The target is a heavy-metal-associated domain-containing protein from Eubacteriales.

Target sequence: MTKYKIKIDGMGCQKCVDNVERAFAGDGRIKQYEVKVGEAIVECDLTKEELKDLIDDAGYDLETVEEIEKM

Starting antibody Fv, with heavy and light chains each numbered sequentially: VH: QVQLKQSDAELVKPGASVKISCKASGYTSNSHLMHWVKQKPEQGLDWIGYIGPESGSIKYNEKFKDKVTLTADKSSSTASMHLNSLTSEDSAVYFCKRKEDRLRYWGQGTTLTVSS VL: DILMTQSHKFMSTSVGDRVSITCKASQDIYLPVAWYQQKPGRSPKVLIYSASNRYTGVPDRFTGSGSGTDFTLTISNVQSEDLTDYFCQQTIVPPFTFGVGTKLELK

Predicted complex (target, then binder):
Amino acid sequence: MTKYKIKIDGMGCQKCVDNVERAFAGDGRIKQYEVKVGEAIVECDLTKEELKDLIDDAGYDLETVEEIEKM
Amino acid sequence: QVQLKQSDAELVKPGASVKISCKASGYTSNSHLMHWVKQKPEQGLDWIGYIGPESGSIKYNEKFKDKVTLTADKSSSTASMHLNSLTSEDSAVYFCKRKEDRLRYWGQGTTLTVSS
Amino acid sequence: DILMTQSHKFMSTSVGDRVSITCKASQDIYLPVAWYQQKPGRSPKVLIYSASNRYTGVPDRFTGSGSGTDFTLTISNVQSEDLTDYFCQQTIVPPFTFGVGTKLELK
Repeated sequence: MTKYKIKIDGMGCQKCVDNVERAFAGDGRIKQYEVKVGEAIVECDLTKEELKDLIDDAGYDLETVEEIEKM
Repeated sequence: QVQLKQSDAELVKPGASVKISCKASGYTSNSHLMHWVKQKPEQGLDWIGYIGPESGSIKYNEKFKDKVTLTADKSSSTASMHLNSLTSEDSAVYFCKRKEDRLRYWGQGTTLTVSS
Repeated sequence: DILMTQSHKFMSTSVGDRVSITCKASQDIYLPVAWYQQKPGRSPKVLIYSASNRYTGVPDRFTGSGSGTDFTLTISNVQSEDLTDYFCQQTIVPPFTFGVGTKLELK
């Protein structure tokens, strides 16, 4: 279980926030999340590579990933 | 710009094992998952699994878990799929695929024929 | 596992027509759906990702739509090179399942 701070490119509006939130909500490996325009805090059992793939499938680009807490 | 080059077609006997490789070239960014897909003639596509070459993370489709082993060699930019205990049901075209910054790349496919 | 159902294995059309290919998910997946085109002997080519995002270089006549469970690939002004196979795929949760495909044929 890892807590990440991520920056997401292509995410310019509240509709984009909603889209990412729904992608997170649909993945059982995502435990908790807070999404804002252009960024998110996410607690999950995913690697950086897996997060990038998930964000890509939602239609956006994962720009940076910062590991801020291991649990 | 990224190209995925797969190993050549294989003709093998039942009970044998085989390795299918996928080499990425033109690739300069962060490591990305390599996915594998099976396609039998006149059937749909089956997602086999993925491997993250940098993290070593692997996810298998449960139906392939006992058939397939995925590996990756970051230094050669090559991912490999090992299939064991081959039967005629394993005869198919196998593809590697990768997603990178909204770009999607597929290998050319590797035809595996398991013949008695 | 999420089942992706393409109800028509074959569809007939004419050059210049408008055709819609459907794909239904067995549960709500919202948006992560991809559409692929595959010509005989070739690897799949992505047309659409995230239900409606046209992939780079894909002609404007290809349009993806839908959300939740019901997804559609629409081809307007069908060209002769479009008479081939089309697959949908859900990309939200592993296993990332595909539809069985729809072959678009000349009427």

Every structure and binding outcome here comes from computational prediction rather than measurement.

How does binding shift, if at all, with the mutation heavy H35R?

Prediction: It shifts sharply downward, so the starting design stays. Heavy H35 in CDR-H1 hydrogen-bonds to target D53, while the arginine candidate has no reliable binding pose. Arginine's charge suits aspartate, but its length probably does not fit.

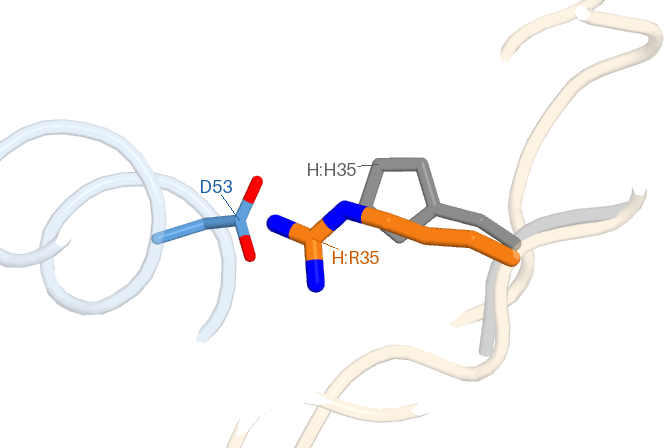
Heavy H35R overlaid on the earlier pose near target D53, with the old side chain gray, the new one orange and target residues blue. In every panel, a dashed line is a polar contact in that particular model; only those that persist from model to model count as bonds in the text.

Would heavy D101H bind less well than the best design so far?

Prediction: No, it binds better and is carried forward. In CDR-H3, the aspartate sits near the likewise negative target D61. Histidine hydrogen-bonds to D61 and rests against it, plausibly turning repulsion into attraction.

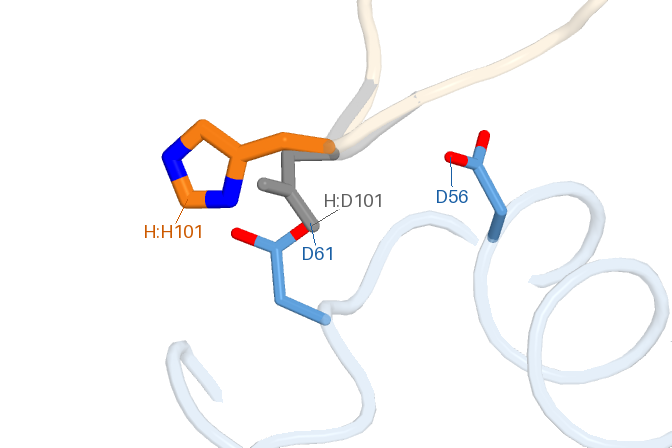
Heavy D101H near target D56 and D61.

Consider heavy P53V, S57D and R104M together. Do they raise, lower or preserve binding?

Prediction: They lower it greatly, and no dependable pose emerges. Methionine cannot keep the salt bridges from heavy R104 in CDR-H3 to target D56 and D57. In CDR-H2, S57D adds negative charge near target E49 and E50, while P53V replaces a marginal contact. Any could contribute.

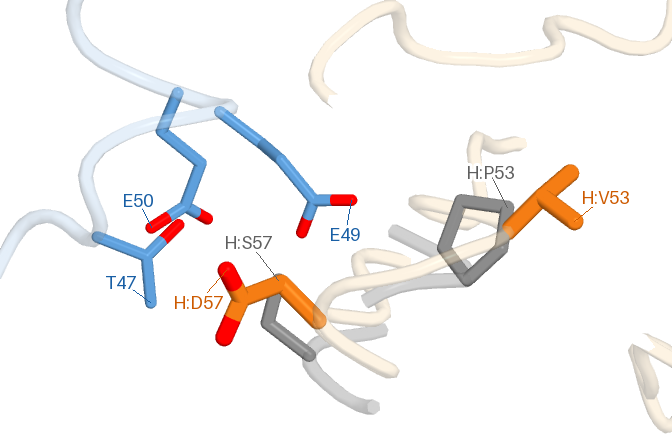
Heavy S57D and P53V overlaid on the earlier pose near target T47, E49 and E50.

What is heavy S55G likely to do to binding?

Prediction: Likely diminish it. This CDR-H2 serine lies against target T47 and hydrogen-bonds to E49 through backbone and side chain. Glycine holds no lasting contact, and new contacts from heavy P53 and S57 apparently fail to compensate.

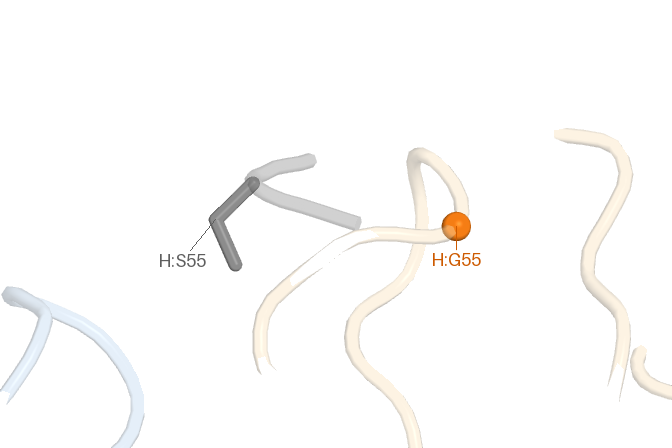
Heavy S55G, with the old binder overlaid on the new pose and no target residue near enough to draw.

True or false: a candidate with heavy P53S and H101D binds about as well as the best design so far?

Prediction: False; it binds worse. Heavy S53 gains hydrogen bonds to target E49, but heavy D101 puts negative charge beside target D56 and D61. Renewed repulsion may be part of the cost.

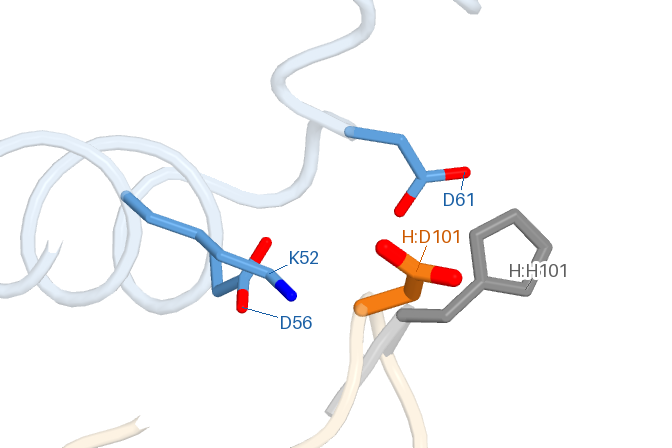
Heavy H101D near target K52, D56 and D61.

Which way, if any, does binding move with heavy P53S alone?

Prediction: Downward. Serine hydrogen-bonds to target E49, which proline only grazes, while target K52 trades a hydrogen bond with heavy S31 for one with heavy S29. These contacts do not readily explain the decline.

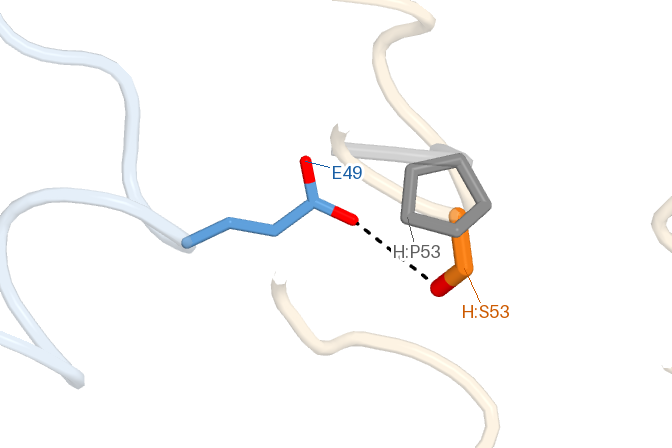
Heavy P53S near target E49.

Would heavy E54N and R102L with light Y30W weaken binding?

Prediction: Yes, greatly. In CDR-H3, leucine preserves the packing of heavy R102 but loses its salt bridge to target D61. In CDR-L1, tryptophan still meets target R22 but drops tyrosine's hydrogen bond to N19. Heavy N54 retains a backbone bond to target E49. The lost polar contacts are plausible causes, though none is isolated.

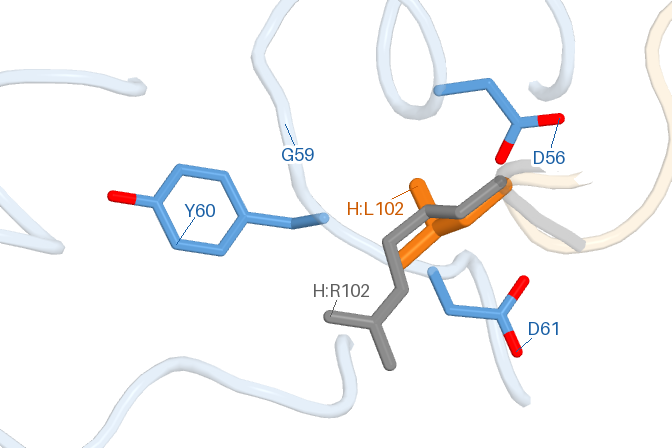
Heavy R102L near target D56, G59, Y60 and D61.

Take heavy R104G with light Y49T. Is binding raised, lowered or preserved?

Prediction: Lowered. Glycine gives up the salt bridges to target D56 and D57, and the smaller threonine in the light framework no longer lies against target G59. New hydrogen bonds from light N53 and Y55 seem insufficient to replace them.

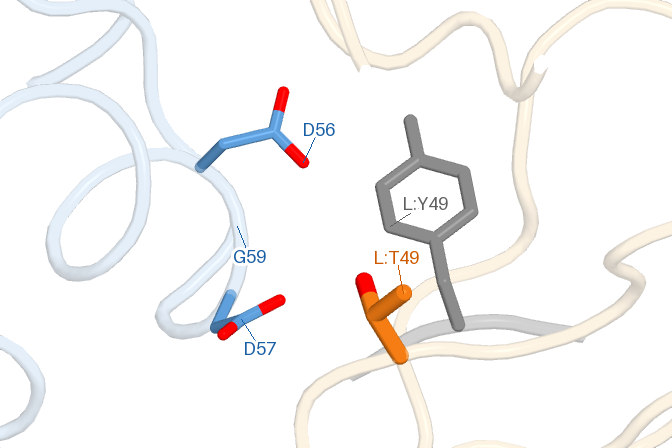
Light Y49T near target D56, D57 and G59.

What are heavy H32K and S57N plus light P32H likely to do?

Prediction: Likely diminish binding severely. All three original residues make only faint contact. Light H32 in CDR-L1 now hydrogen-bonds to target D27 and D57, but the antibody shifts and loses contacts with target R29, T47 and K52. That rearrangement may outweigh the gain.

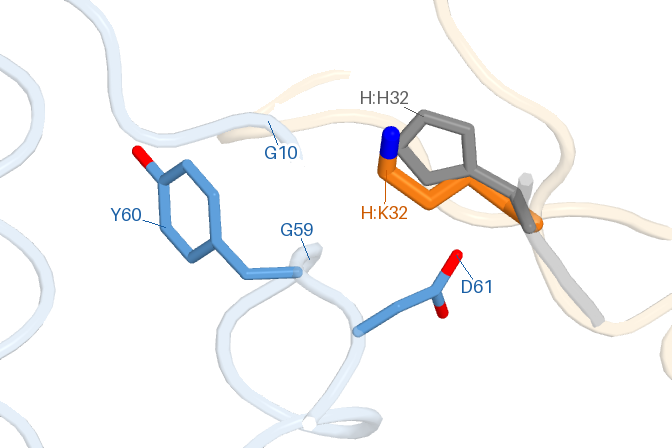
Heavy H32K near target G10, G59, Y60 and D61, with the old binder overlaid on the new pose.

Claim: heavy S55K leaves binding about the same. True or false?

Prediction: False; binding is far worse. Serine's contacts with target T47 and E49 give way to an uncertain pose. Lysine is probably too bulky for this turn, despite the nearby negative charge.

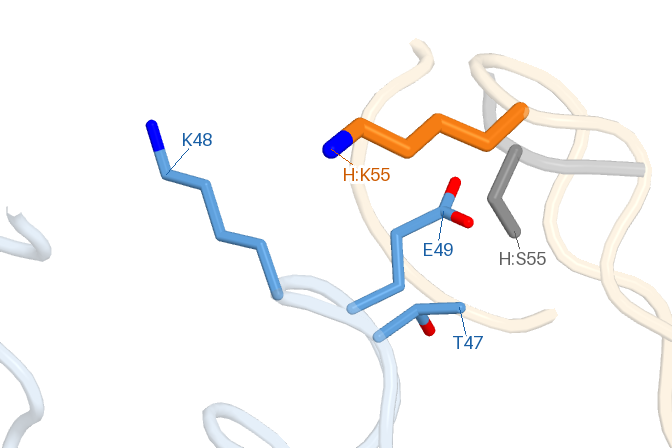
Heavy S55K overlaid on the earlier pose near target T47, K48 and E49.

How does binding shift, if at all, with heavy Y50F and S55T?

Prediction: Steeply downward. Phenylalanine lacks the hydroxyl that links heavy Y50 in CDR-H2 to target R29 and E50. Threonine loses serine's bonds to target E49, and the pose moves. Either seemingly mild mutation could be responsible.

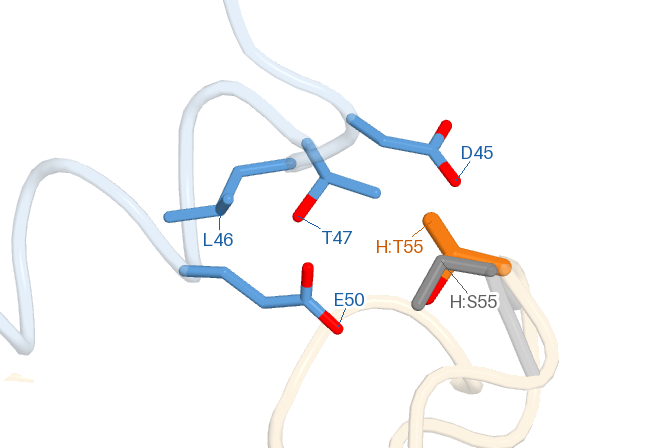
Heavy S55T near target D45, L46, T47 and E50, with the old binder overlaid on the new pose.

Would a candidate with heavy S57D, heavy E100N and light Y30W bind less well than the best design so far?

Prediction: Yes, far less well, with no trustworthy pose. Heavy E100 in CDR-H3 hardly reaches target D56. Heavy D57 may repel target E49 and E50, and light W30 may disrupt tyrosine's bond to target N19, but the effects cannot be separated.

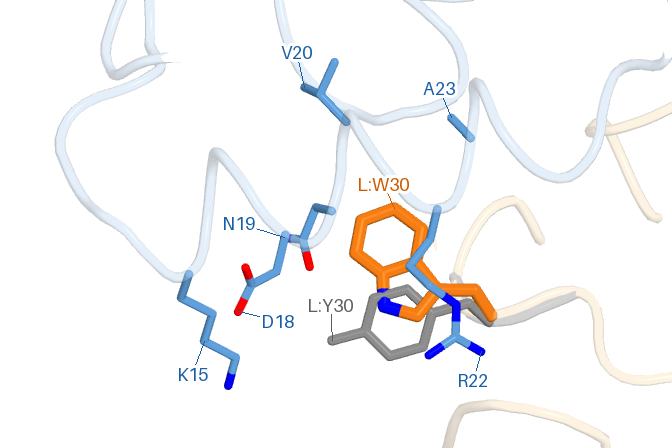
Light Y30W overlaid on the earlier pose near target residues including N19 and R22.

Consider heavy N30G with Y50R. Does the pair raise, lower or preserve binding?

Prediction: It lowers binding greatly and leaves the pose unresolved. Heavy N30 in CDR-H1 only brushes target E49, whereas heavy Y50 bonds to target R29 and E50. Arginine might repel R29, and glycine might loosen its loop.

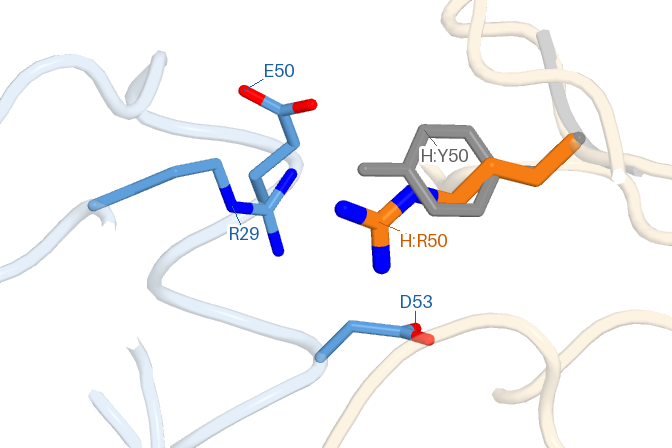
Heavy Y50R overlaid on the earlier pose near target R29, E50 and D53.

What is the likely effect of heavy R104K?

Prediction: Much weaker binding. Arginine bridges target D56 and D57, while lysine reaches only D56. Arginine's broad, branched tip may suit this site, although the contacts do not explain why lysine fares worse than the earlier candidate with glycine here.

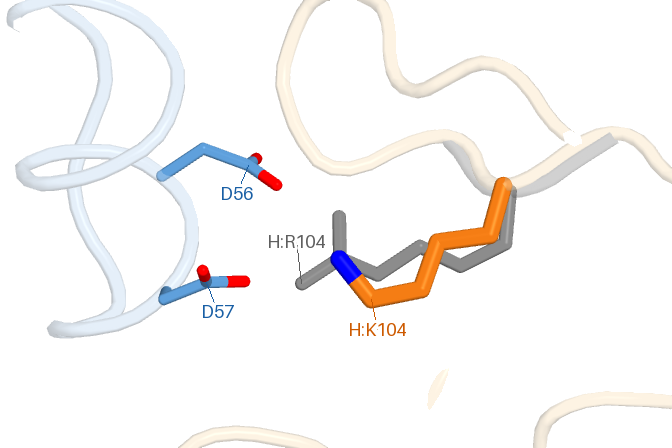
Heavy R104K near target D56 and D57.

True or false: heavy H101N with light V93A binds about as well as the best design so far?

Prediction: False; it binds better, and both mutations are kept. Asparagine exchanges histidine's contacts with target D61 for a backbone hydrogen bond to D56, still avoiding negative charge. In CDR-L3, alanine gives up valine's packing against target D27. Neither mutation can be credited alone.

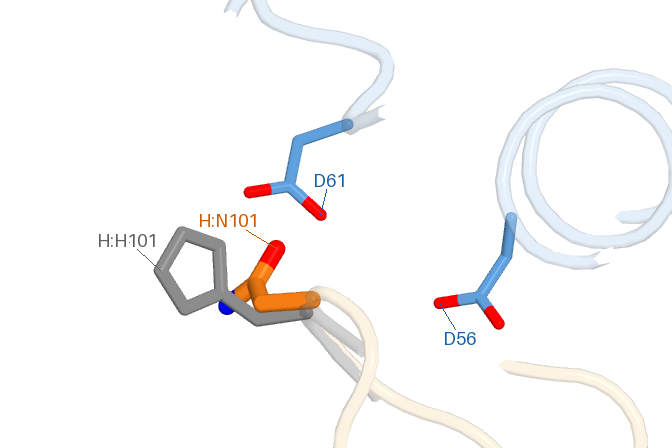
Heavy H101N near target D56 and D61.

Does light L31E shift binding, and if so, which way?

Prediction: Far downward. This CDR-L1 leucine rests against target N19, which glutamate scarcely contacts. Lost packing and added negative charge facing an acidic target may both matter.

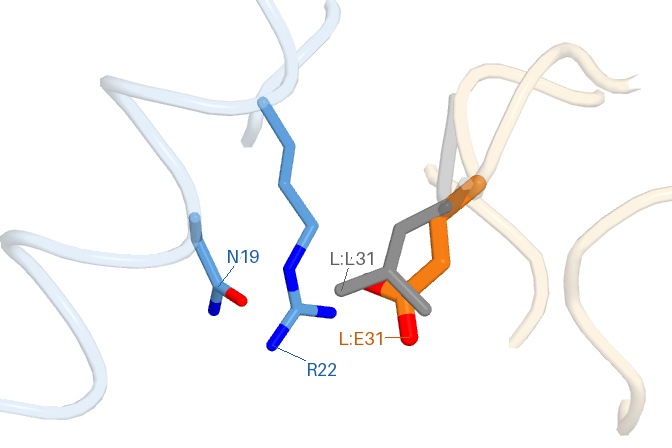
Light L31E near target N19 and R22.

Would heavy P53S and S55A with light Y30H bind less well than the best design so far?

Prediction: No, this candidate binds better, and all three mutations are kept. Heavy A55 loses serine's hydrogen bonds to target E49, but heavy S53 forms its own, and heavy H32 and E54 add more. Light H30 stays against target R22 and gains a bond to N19. Since P53S hurts alone, its value may depend on its neighbors, with S53 taking over from S55. The individual contributions remain unknown.

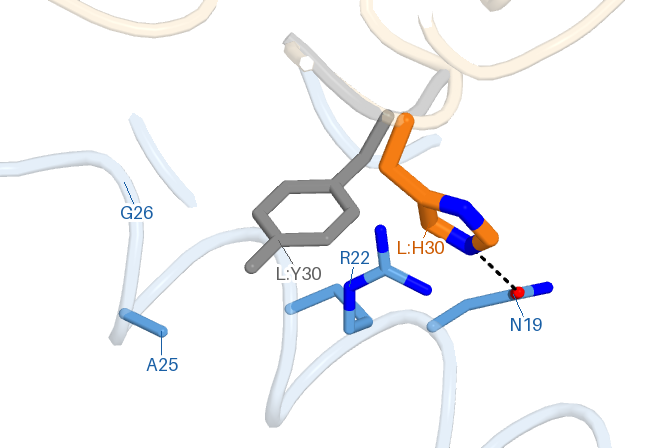
Light Y30H near target N19, R22, A25 and G26.

Consider heavy S31K and E100W with light L31R. Is binding raised, lowered or preserved?

Prediction: Lowered greatly. In CDR-H1, heavy K31 leans on target E49 in place of serine's backbone bond to target K52. Heavy W100 and light R31 remain marginal, and hydrogen bonds to target E49 and G59 disappear elsewhere. The larger side chains may unsettle the loops.

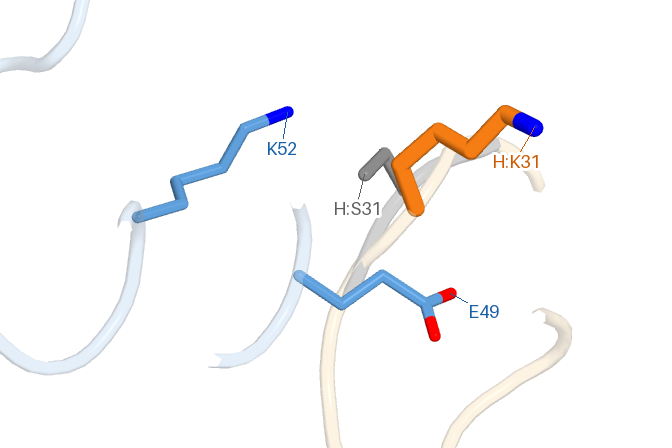
Heavy S31K near target E49 and K52.

The best design overall carries heavy P53S, S55A and D101N with light Y30H and V93A. It is predicted to bind far better than the start, with a confidently modelled interface.

Final sequence: VH: QVQLKQSDAELVKPGASVKISCKASGYTSNSHLMHWVKQKPEQGLDWIGYIGSEAGSIKYNEKFKDKVTLTADKSSSTASMHLNSLTSEDSAVYFCKRKENRLRYWGQGTTLTVSS VL: DILMTQSHKFMSTSVGDRVSITCKASQDIHLPVAWYQQKPGRSPKVLIYSASNRYTGVPDRFTGSGSGTDFTLTISNVQSEDLTDYFCQQTIAPPFTFGVGTKLELK

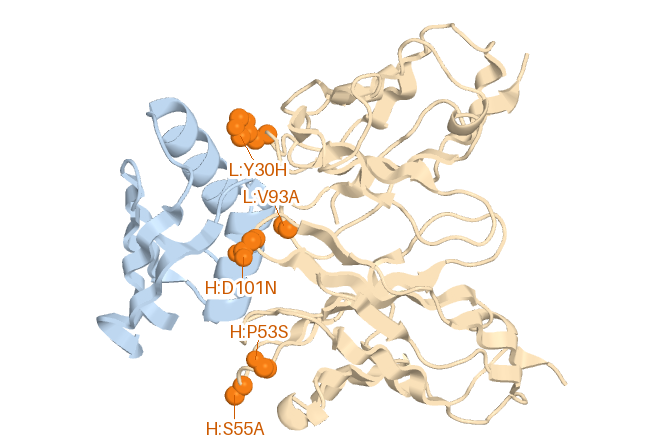
The final complex, with the target pale blue, the binder pale orange and side chains that differ from the start as orange spheres.

The predictions favor precisely placed positive charges in CDR-H3: heavy K99 against target D53 and D57, heavy R102 against target D61, and heavy R104 against target D56, where lysine is no substitute. Heavy 101 does better with histidine or asparagine than with aspartate.

Around these, they favor hydrogen bonds from heavy H35 to target D53 and from heavy Y50 to target R29 and E50, with heavy L33 packed against the same helix. Target E49 appears to want small CDR-H2 residues, including a serine that can bond to it. On the light chain, the favored design has histidine at 30 facing target N19 and R22, and retains leucine at 31.

The predictions argue against long side chains at heavy 35 and 55, even positive ones, and against acidic residues at heavy 101, light 31 and, less certainly, heavy 57.